Fitting a minibinder to a DUF2924 domain

How does a small helical protein grip a surface where positive charges sit among aromatic rings? Arginines invite acidic partners, while tryptophan and phenylalanine offer broad faces for nonpolar contact, and a binder has to accommodate both. That is the problem posed by this site on a DUF2924 domain-containing protein from the Telluria group.

Target: MTYTALQAIHLPYEIYLDLELHLLESRPDIRPDAFIQELVQHWLTLDKQRHAIRKQGQTQRGFQWKNVFLPDGTRLRTSYQHKVEFATVTGEQIVSDDGTMLTPSQFANRHTGVRNAWRFVWLRLPAAEYWIRADQYRSRLEGEPQQGIKTI

Starting binder, 89 residues: SVAEEFAAGFHFKSEEEVVDRAKAIEQYVKENISDLRDAIAFMRRMGELAVERGIESPNKPLMNDRYMALIDILIEIEEALEAEEAANQ

Backbone model:
Amino acid sequence: MTYTALQAIHLPYEIYLDLELHLLESRPDIRPDAFIQELVQHWLTLDKQRHAIRKQGQTQRGFQWKNVFLPDGTRLRTSYQHKVEFATVTGEQIVSDDGTMLTPSQFANRHTGVRNAWRFVWLRLPAAEYWIRADQYRSRLEGEPQQGIKTI
Amino acid sequence: SVAEEFAAGFHFKSEEEVVDRAKAIEQYVKENISDLRDAIAFMRRMGELAVERGIESPNKPLMNDRYMALIDILIEIEEALEAEEAANQ
């Protein structure tokens, strides 16, 4: 039995046109509607997996940084030219100590040009007594093969 | 090695000492390592040693904070060298 029930979704024309033109150049064998369906299905699969992980954590609030979940109360630290700044995951947002809501990239780059937040943001999870660099924390969670814990 | 000799001095009583040590490392690289790829590798090695020494003292948060400051500076130097290498190709 085919599932032919359809739901209209309104996109700004400029977004749709940009997608259509890009697909004609990069993936000319896929139509915009098929691509959008594939994209949404893929995102739903990933988001359901993340949601199931949060449910195992007893519906813990926090900030989702790509594939890395930062629980509510996680402290963030960055420094540039001897200016150290802090932020805290408050609910589902990152809030600087001055009250500004920021993404990790914005936090790492408030006073500098462009640097990789994963290399320049340090994390301290709730109840932890130590800081870990964000890229090292991500690697530990993804199970990236490293021979033991040679470096921290 | 020279990297391990620098790392032996990773005991900081002030933020000024952190900056001075990072500057000494940067100056050593500028004066003694002409190949940019070797300079980048040296800076990466220095960052790895700083992480190793800082994490092995988790019960001393003040020292850990100064290791974080050191590591941030070392990575800034490494990335500057990487940018120079990319511009020179």

The binder lays its fourth helix across the target's strand residues R77, W122 and R133 and helical residues R119 and F120, while its second helix reaches the target's loop residue H82. Every structure and outcome here is a computer prediction, and none is measured. Each mutant is made from the best design so far and compared with it.

1. Q: What does V51->D + I75->Y + E79->Q do to affinity for the target? A: It reduces predicted affinity. Originally, V51 in helix 3 touches the target's I152. In helix 4, I75 rests against target F120 and R133, and E79 forms a salt bridge with target R119. The mutant has no reliable bound structure. Charging a nonpolar contact, enlarging another and neutralizing an acid could each hurt, but their effects cannot be separated.

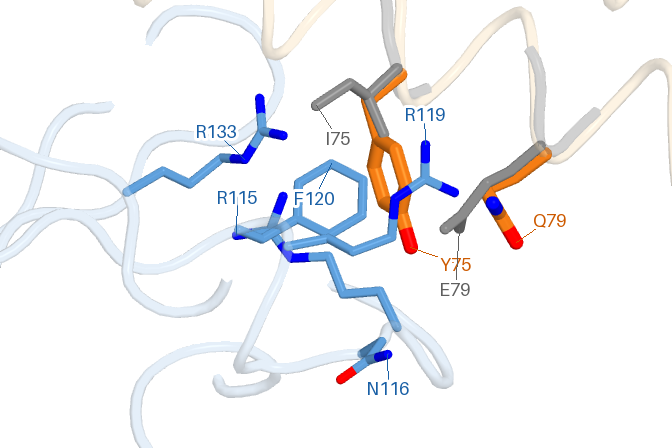
I75->Y + E79->Q overlaid on the earlier pose near target R119, F120 and R133, with old side chains gray, new ones orange and target residues blue. The close-ups each come from a single predicted structure, whose polar contacts are dashed; the text goes by what most predictions agree on, which may be fewer bonds.

2. Q: If M68->Q were made, would binding suffer? A: Yes, predicted binding would suffer. M68, in helix 4, nestles against the target's R77, W122 and W131, and with glutamine the model cannot place the binder with confidence. The side chains are similar in length, so the likely trouble is a polar amide where the tryptophans favor a greasy neighbor.

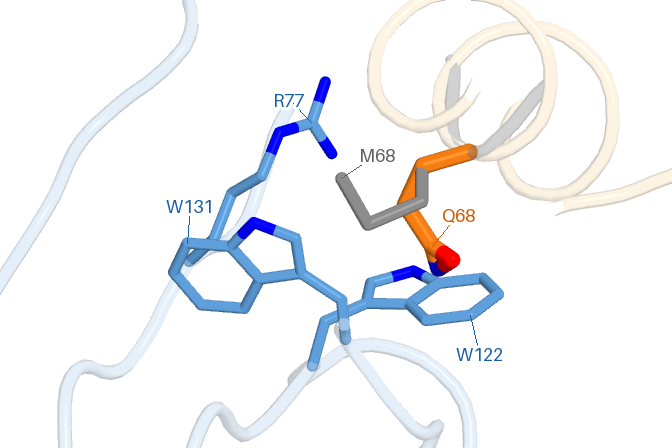
M68->Q overlaid on the earlier pose, with target R77, W122 and W131.

3. Q: After E79->K, does the binder bind more or less avidly? A: Less avidly, the model suggests. E79 pairs with the target's R119 and leans on its F120. Lysine would put a positive charge beside that arginine, turning attraction into repulsion, though no dependable complex emerges to confirm this. The starting design stays.

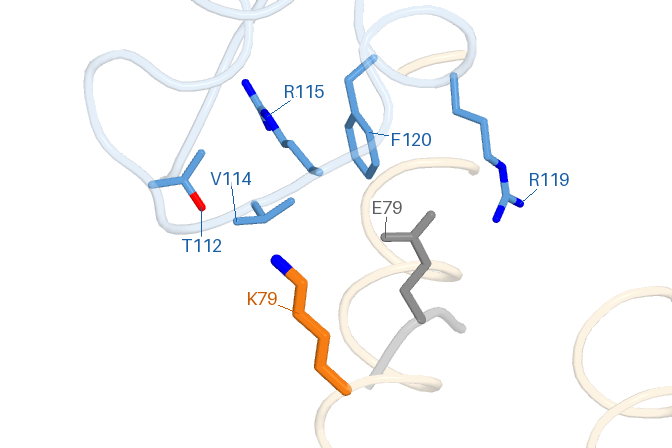
E79->K overlaid on the earlier pose, with target R115, R119 and F120.

4. Q: What does D65->E do to affinity? A: It raises predicted affinity. This helix 4 residue only grazes the target's R77, both before and after, although the binder settles a little differently. Glutamate keeps the charge and adds reach, which may suit a nearby arginine, but no new contact explains the gain. E65 is carried forward.

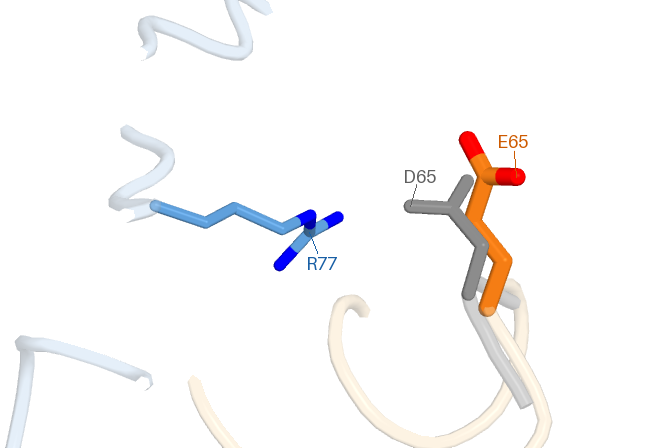
D65->E beside target R77.

5. Q: Would binding suffer with N64->Q? A: No, it is predicted to improve. N64, in helix 4, has no lasting contact with the target, whereas the longer glutamine just brushes target E129, Y130 and W131. The binder repositions, and its E65 now lies against target V84. Extra reach plausibly helps at this edge of the site. Q64 is kept.

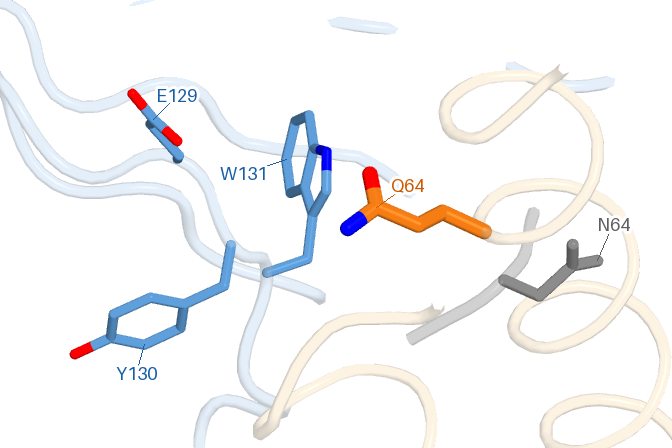
N64->Q with target E129, Y130 and W131.

6. Q: After R44->K + G47->I + I71->T, is binding more or less avid? A: Much more avid, by prediction. R44, in helix 3, sits close to the target's R119 and R133, and K44 stays clear, probably easing repulsion. Position 47 makes no stable target contact either way, and T71 in helix 4 touches target W122 as I71 does. As the binder resettles, its K23 and E26 reach target H82 and its Y67 meets W122. In exchange, binder E48 leaves target R133 and Q136, and binder V51 leaves W122. No single replacement can take the credit, and all three join the best design so far.

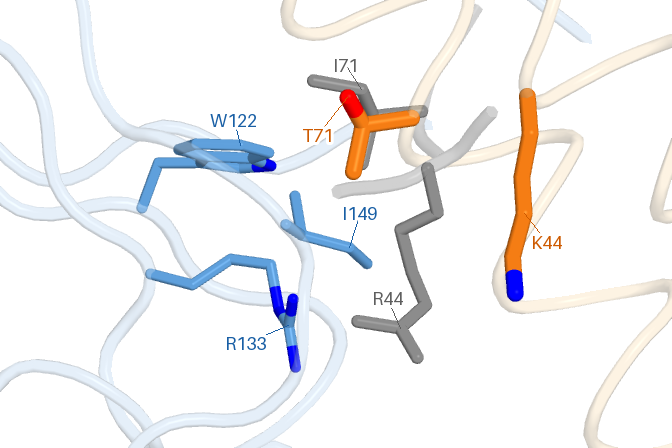
I71->T and R44->K with target W122, R133 and I149.

7. Q: What does H11->D do to affinity? A: It sharply reduces predicted affinity. Neither residue at this binder loop position holds on to the target, so the contacts do not explain the drop. An effect on the binder's own fold is one possibility.

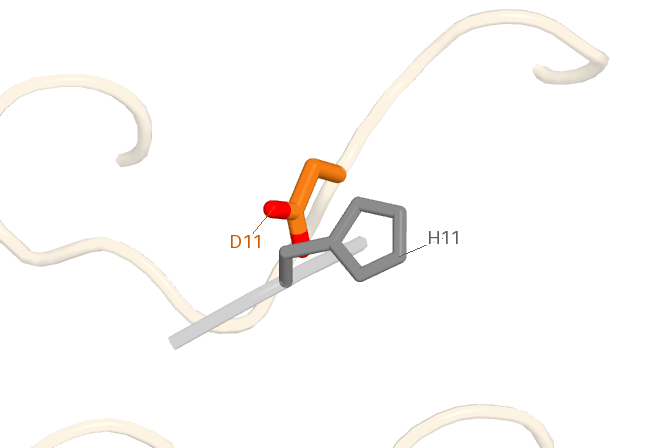
H11->D, with the old binder overlaid on the new pose and no target residue close enough to draw.

8. Q: If D20->E were made, would binding suffer? A: Yes, and heavily, according to the model. Position 20, in helix 2, has no persistent target contact with either acid. Elsewhere, binder I75 loses touch with target R119, but why so mild a replacement costs so much is unclear.

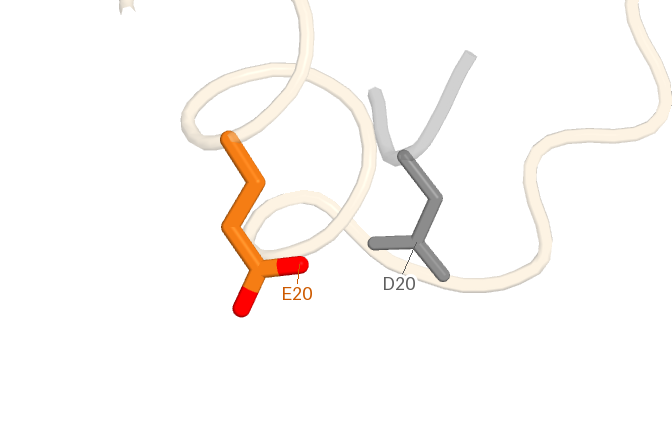
D20->E, with the old binder overlaid on the new pose and no target residue in range.

9. Q: After M46->Q, does the binder hold on more or less avidly? A: Far less avidly, the prediction says. Neither side chain at this helix 3 position engages the target, so the interface offers no explanation. Methionine may support the packing of the binder's helices in a way that polar glutamine cannot.

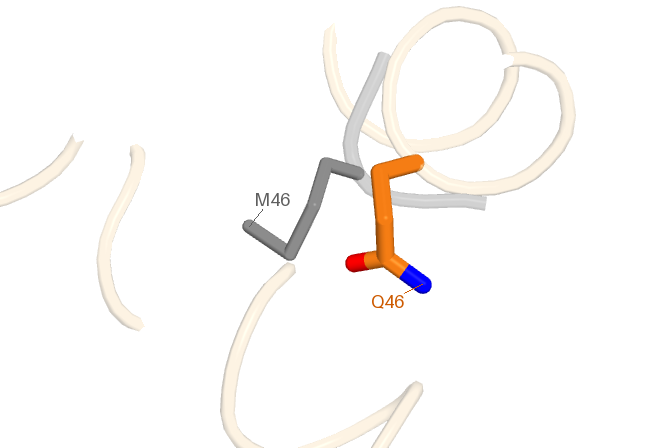
M46->Q, with no target residue near enough to show.

10. Q: What does I75->A do to affinity? A: It greatly reduces predicted affinity. In the best design so far, I75 spans the target's R119, F120 and R133, while alanine reaches only F120. The binder moves, bringing its T71 against target R133 and letting its E79 hydrogen-bond to the backbone of target N116. However, binder K23 and E26 leave target H82, and binder E78 loses its salt bridge to R119. Isoleucine's bulk appears to help seat the whole binder.

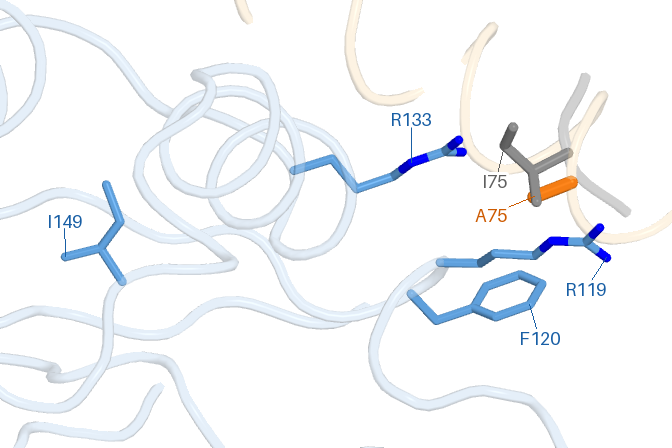
I75->A among target R119, F120, R133 and I149.

11. Q: Would binding suffer with M68->L + E79->K + E82->S? A: Yes, a severe loss is predicted. These helix 4 replacements put a branched side chain against the target's tryptophans and remove the acids at binder positions 79 and 82, both paired with target R119. No trustworthy complex results. E79->K is already unfavorable alone in the starting design, so this says little about leucine or serine.

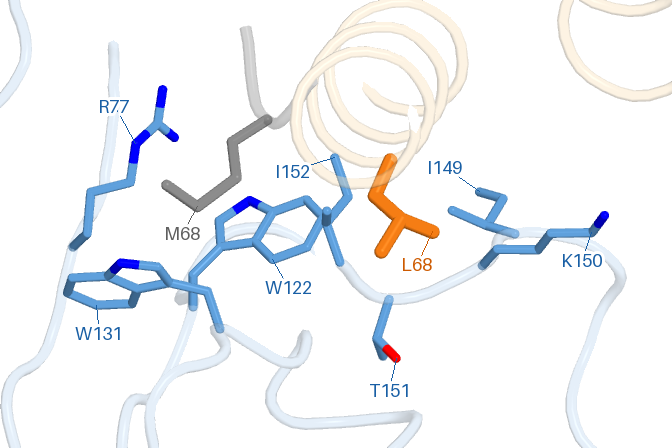
M68->L overlaid on the earlier pose, with target R77, W122, W131 and I152.

12. Q: After E76->Q, is binding more or less avid? A: Far less avid, as modelled. E76, in helix 4, lies against the target's F120, and the mutant's placement becomes uncertain. Glutamine has almost the same shape, which points to charge. E76 pairs with target R115 in the starting design, and although that bridge is absent from the best design so far, longer-range attraction may still matter.

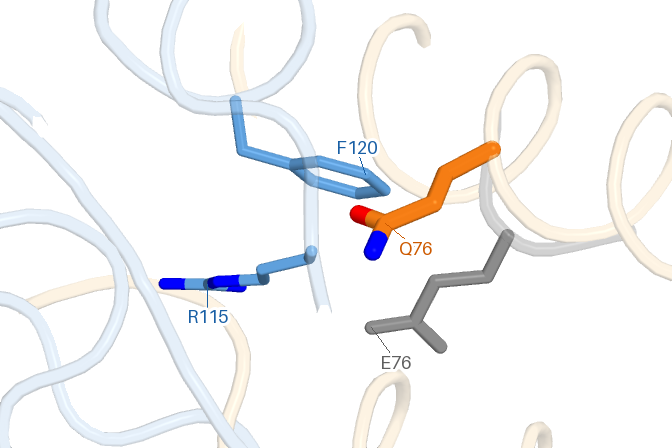
E76->Q overlaid on the earlier pose, with target R115 and F120.

13. Q: What does Y67->W + E79->D + E82->Q do to affinity? A: It cuts predicted affinity steeply. In helix 4, Y67 touches the target's W122 and I152, but W67 retains only W122. The shorter D79 keeps the salt bridge to target R119 but loses the close fit against R119 and F120, and neutral Q82 lets go of R119. The binder also shifts, parting its K23 and E26 from target H82 and its I75 from R119. Any of the three replacements could be responsible.

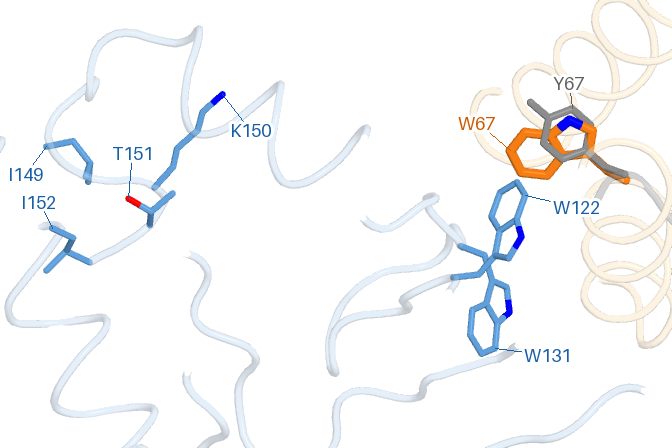
Y67->W with target W122, W131 and I152.

14. Q: If E26->K were made, would binding suffer? A: Yes, the computed penalty is large. E26, in helix 2, hydrogen-bonds to the target's H82, while lysine makes no lasting contact. Binder K23 also leaves that histidine, and binder E78 and E82 lose their salt bridges to target R119. A carboxylate can accept a hydrogen bond from histidine and lysine cannot, so this replacement may release an anchor for the wider interface.

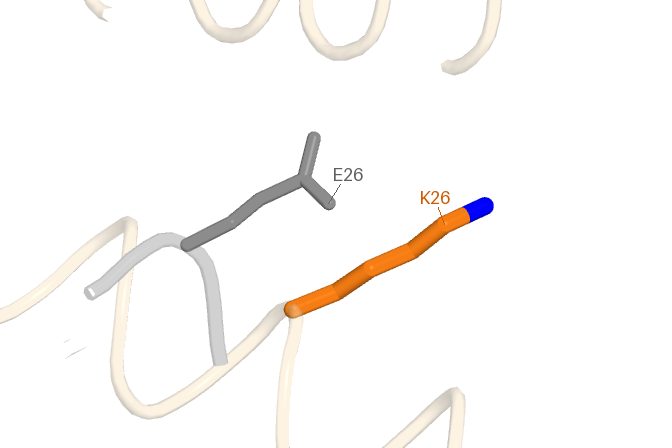
E26->K, with the old binder overlaid on the new pose and no target residue close enough to appear.

15. Q: After K23->Y, does the binder bind more or less avidly? A: Less avidly, the model indicates. Both side chains at this helix 2 position rest against the target's H82, so no lost contact accounts for the result. Flexible lysine may simply fit there better than a rigid ring.

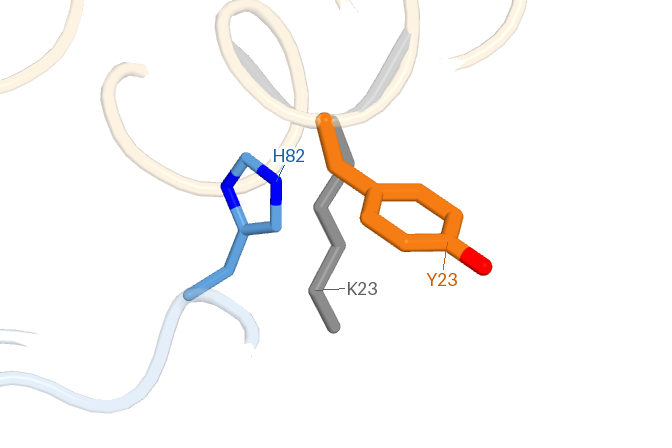
K23->Y beside target H82, with the old binder overlaid on the new pose.

16. Q: What does I75->S do to affinity? A: It reduces predicted affinity by a wide margin. Serine keeps the contact with target F120 and hydrogen-bonds to target R133, but gives up isoleucine's nonpolar fit against both arginines. The binder slides, and its E79 gains contacts with target R115 and the N116 backbone. Meanwhile, binder K23 and E26 leave target H82, and binder Q64 loses a hydrogen bond to the backbone of target E129. As with alanine, new polar contacts seem a poor substitute for bulk.

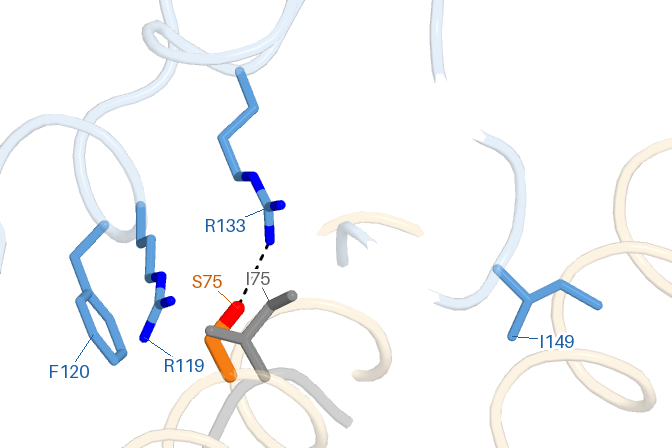
I75->S among target R119, F120, R133 and I149.

The best design overall is mutant 6, carrying R44->K + G47->I + N64->Q + D65->E + I71->T. It is predicted to bind far better than the starting design, and its interface is modelled with confidence.

Final binder: SVAEEFAAGFHFKSEEEVVDRAKAIEQYVKENISDLRDAIAFMKRMIELAVERGIESPNKPLMQERYMALTDILIEIEEALEAEEAANQ

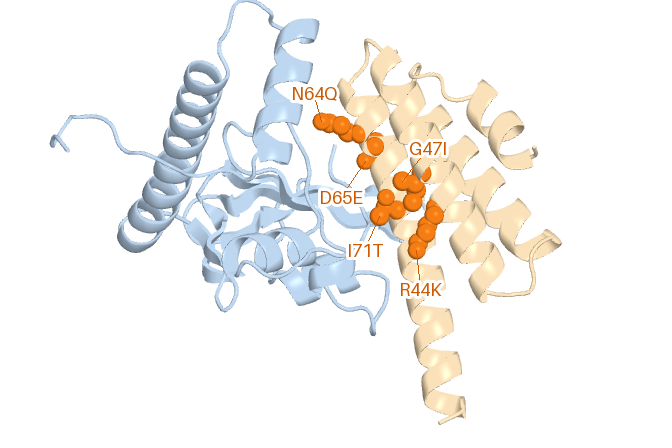
The final complex, with the target pale blue, the binder pale orange and side chains that differ from the start as orange spheres.

So what does this target want? The predictions favor a fourth helix with nonpolar contacts at its center. Binder M68 lies against target R77, W122 and W131, with Y67 and T71 also covering W122, and I75 fills the space among target R119, F120 and R133. Around these, the predictions favor acids: binder E65 and D72 for target R77, binder E78, E79 and E82 for target R119, and binder E76 beside target F120.

At the edges, the favored design uses Q64 to reach the backbone of target E129 and K60 to pair with its side chain, while binder V19, K23, I73 and the hydrogen-bonding E26 gather around target H82.

The predictions argue against a polar amide at binder position 68, a small side chain at 75, a neutral amide at 76, lysine at 26 or 79, and tyrosine at 23. Keeping binder arginines away from the target's own may also help, though that replacement is never tested alone. Finally, they favor leaving binder H11, D20 and M46 in place, since replacements there are costly even without direct contact with the target.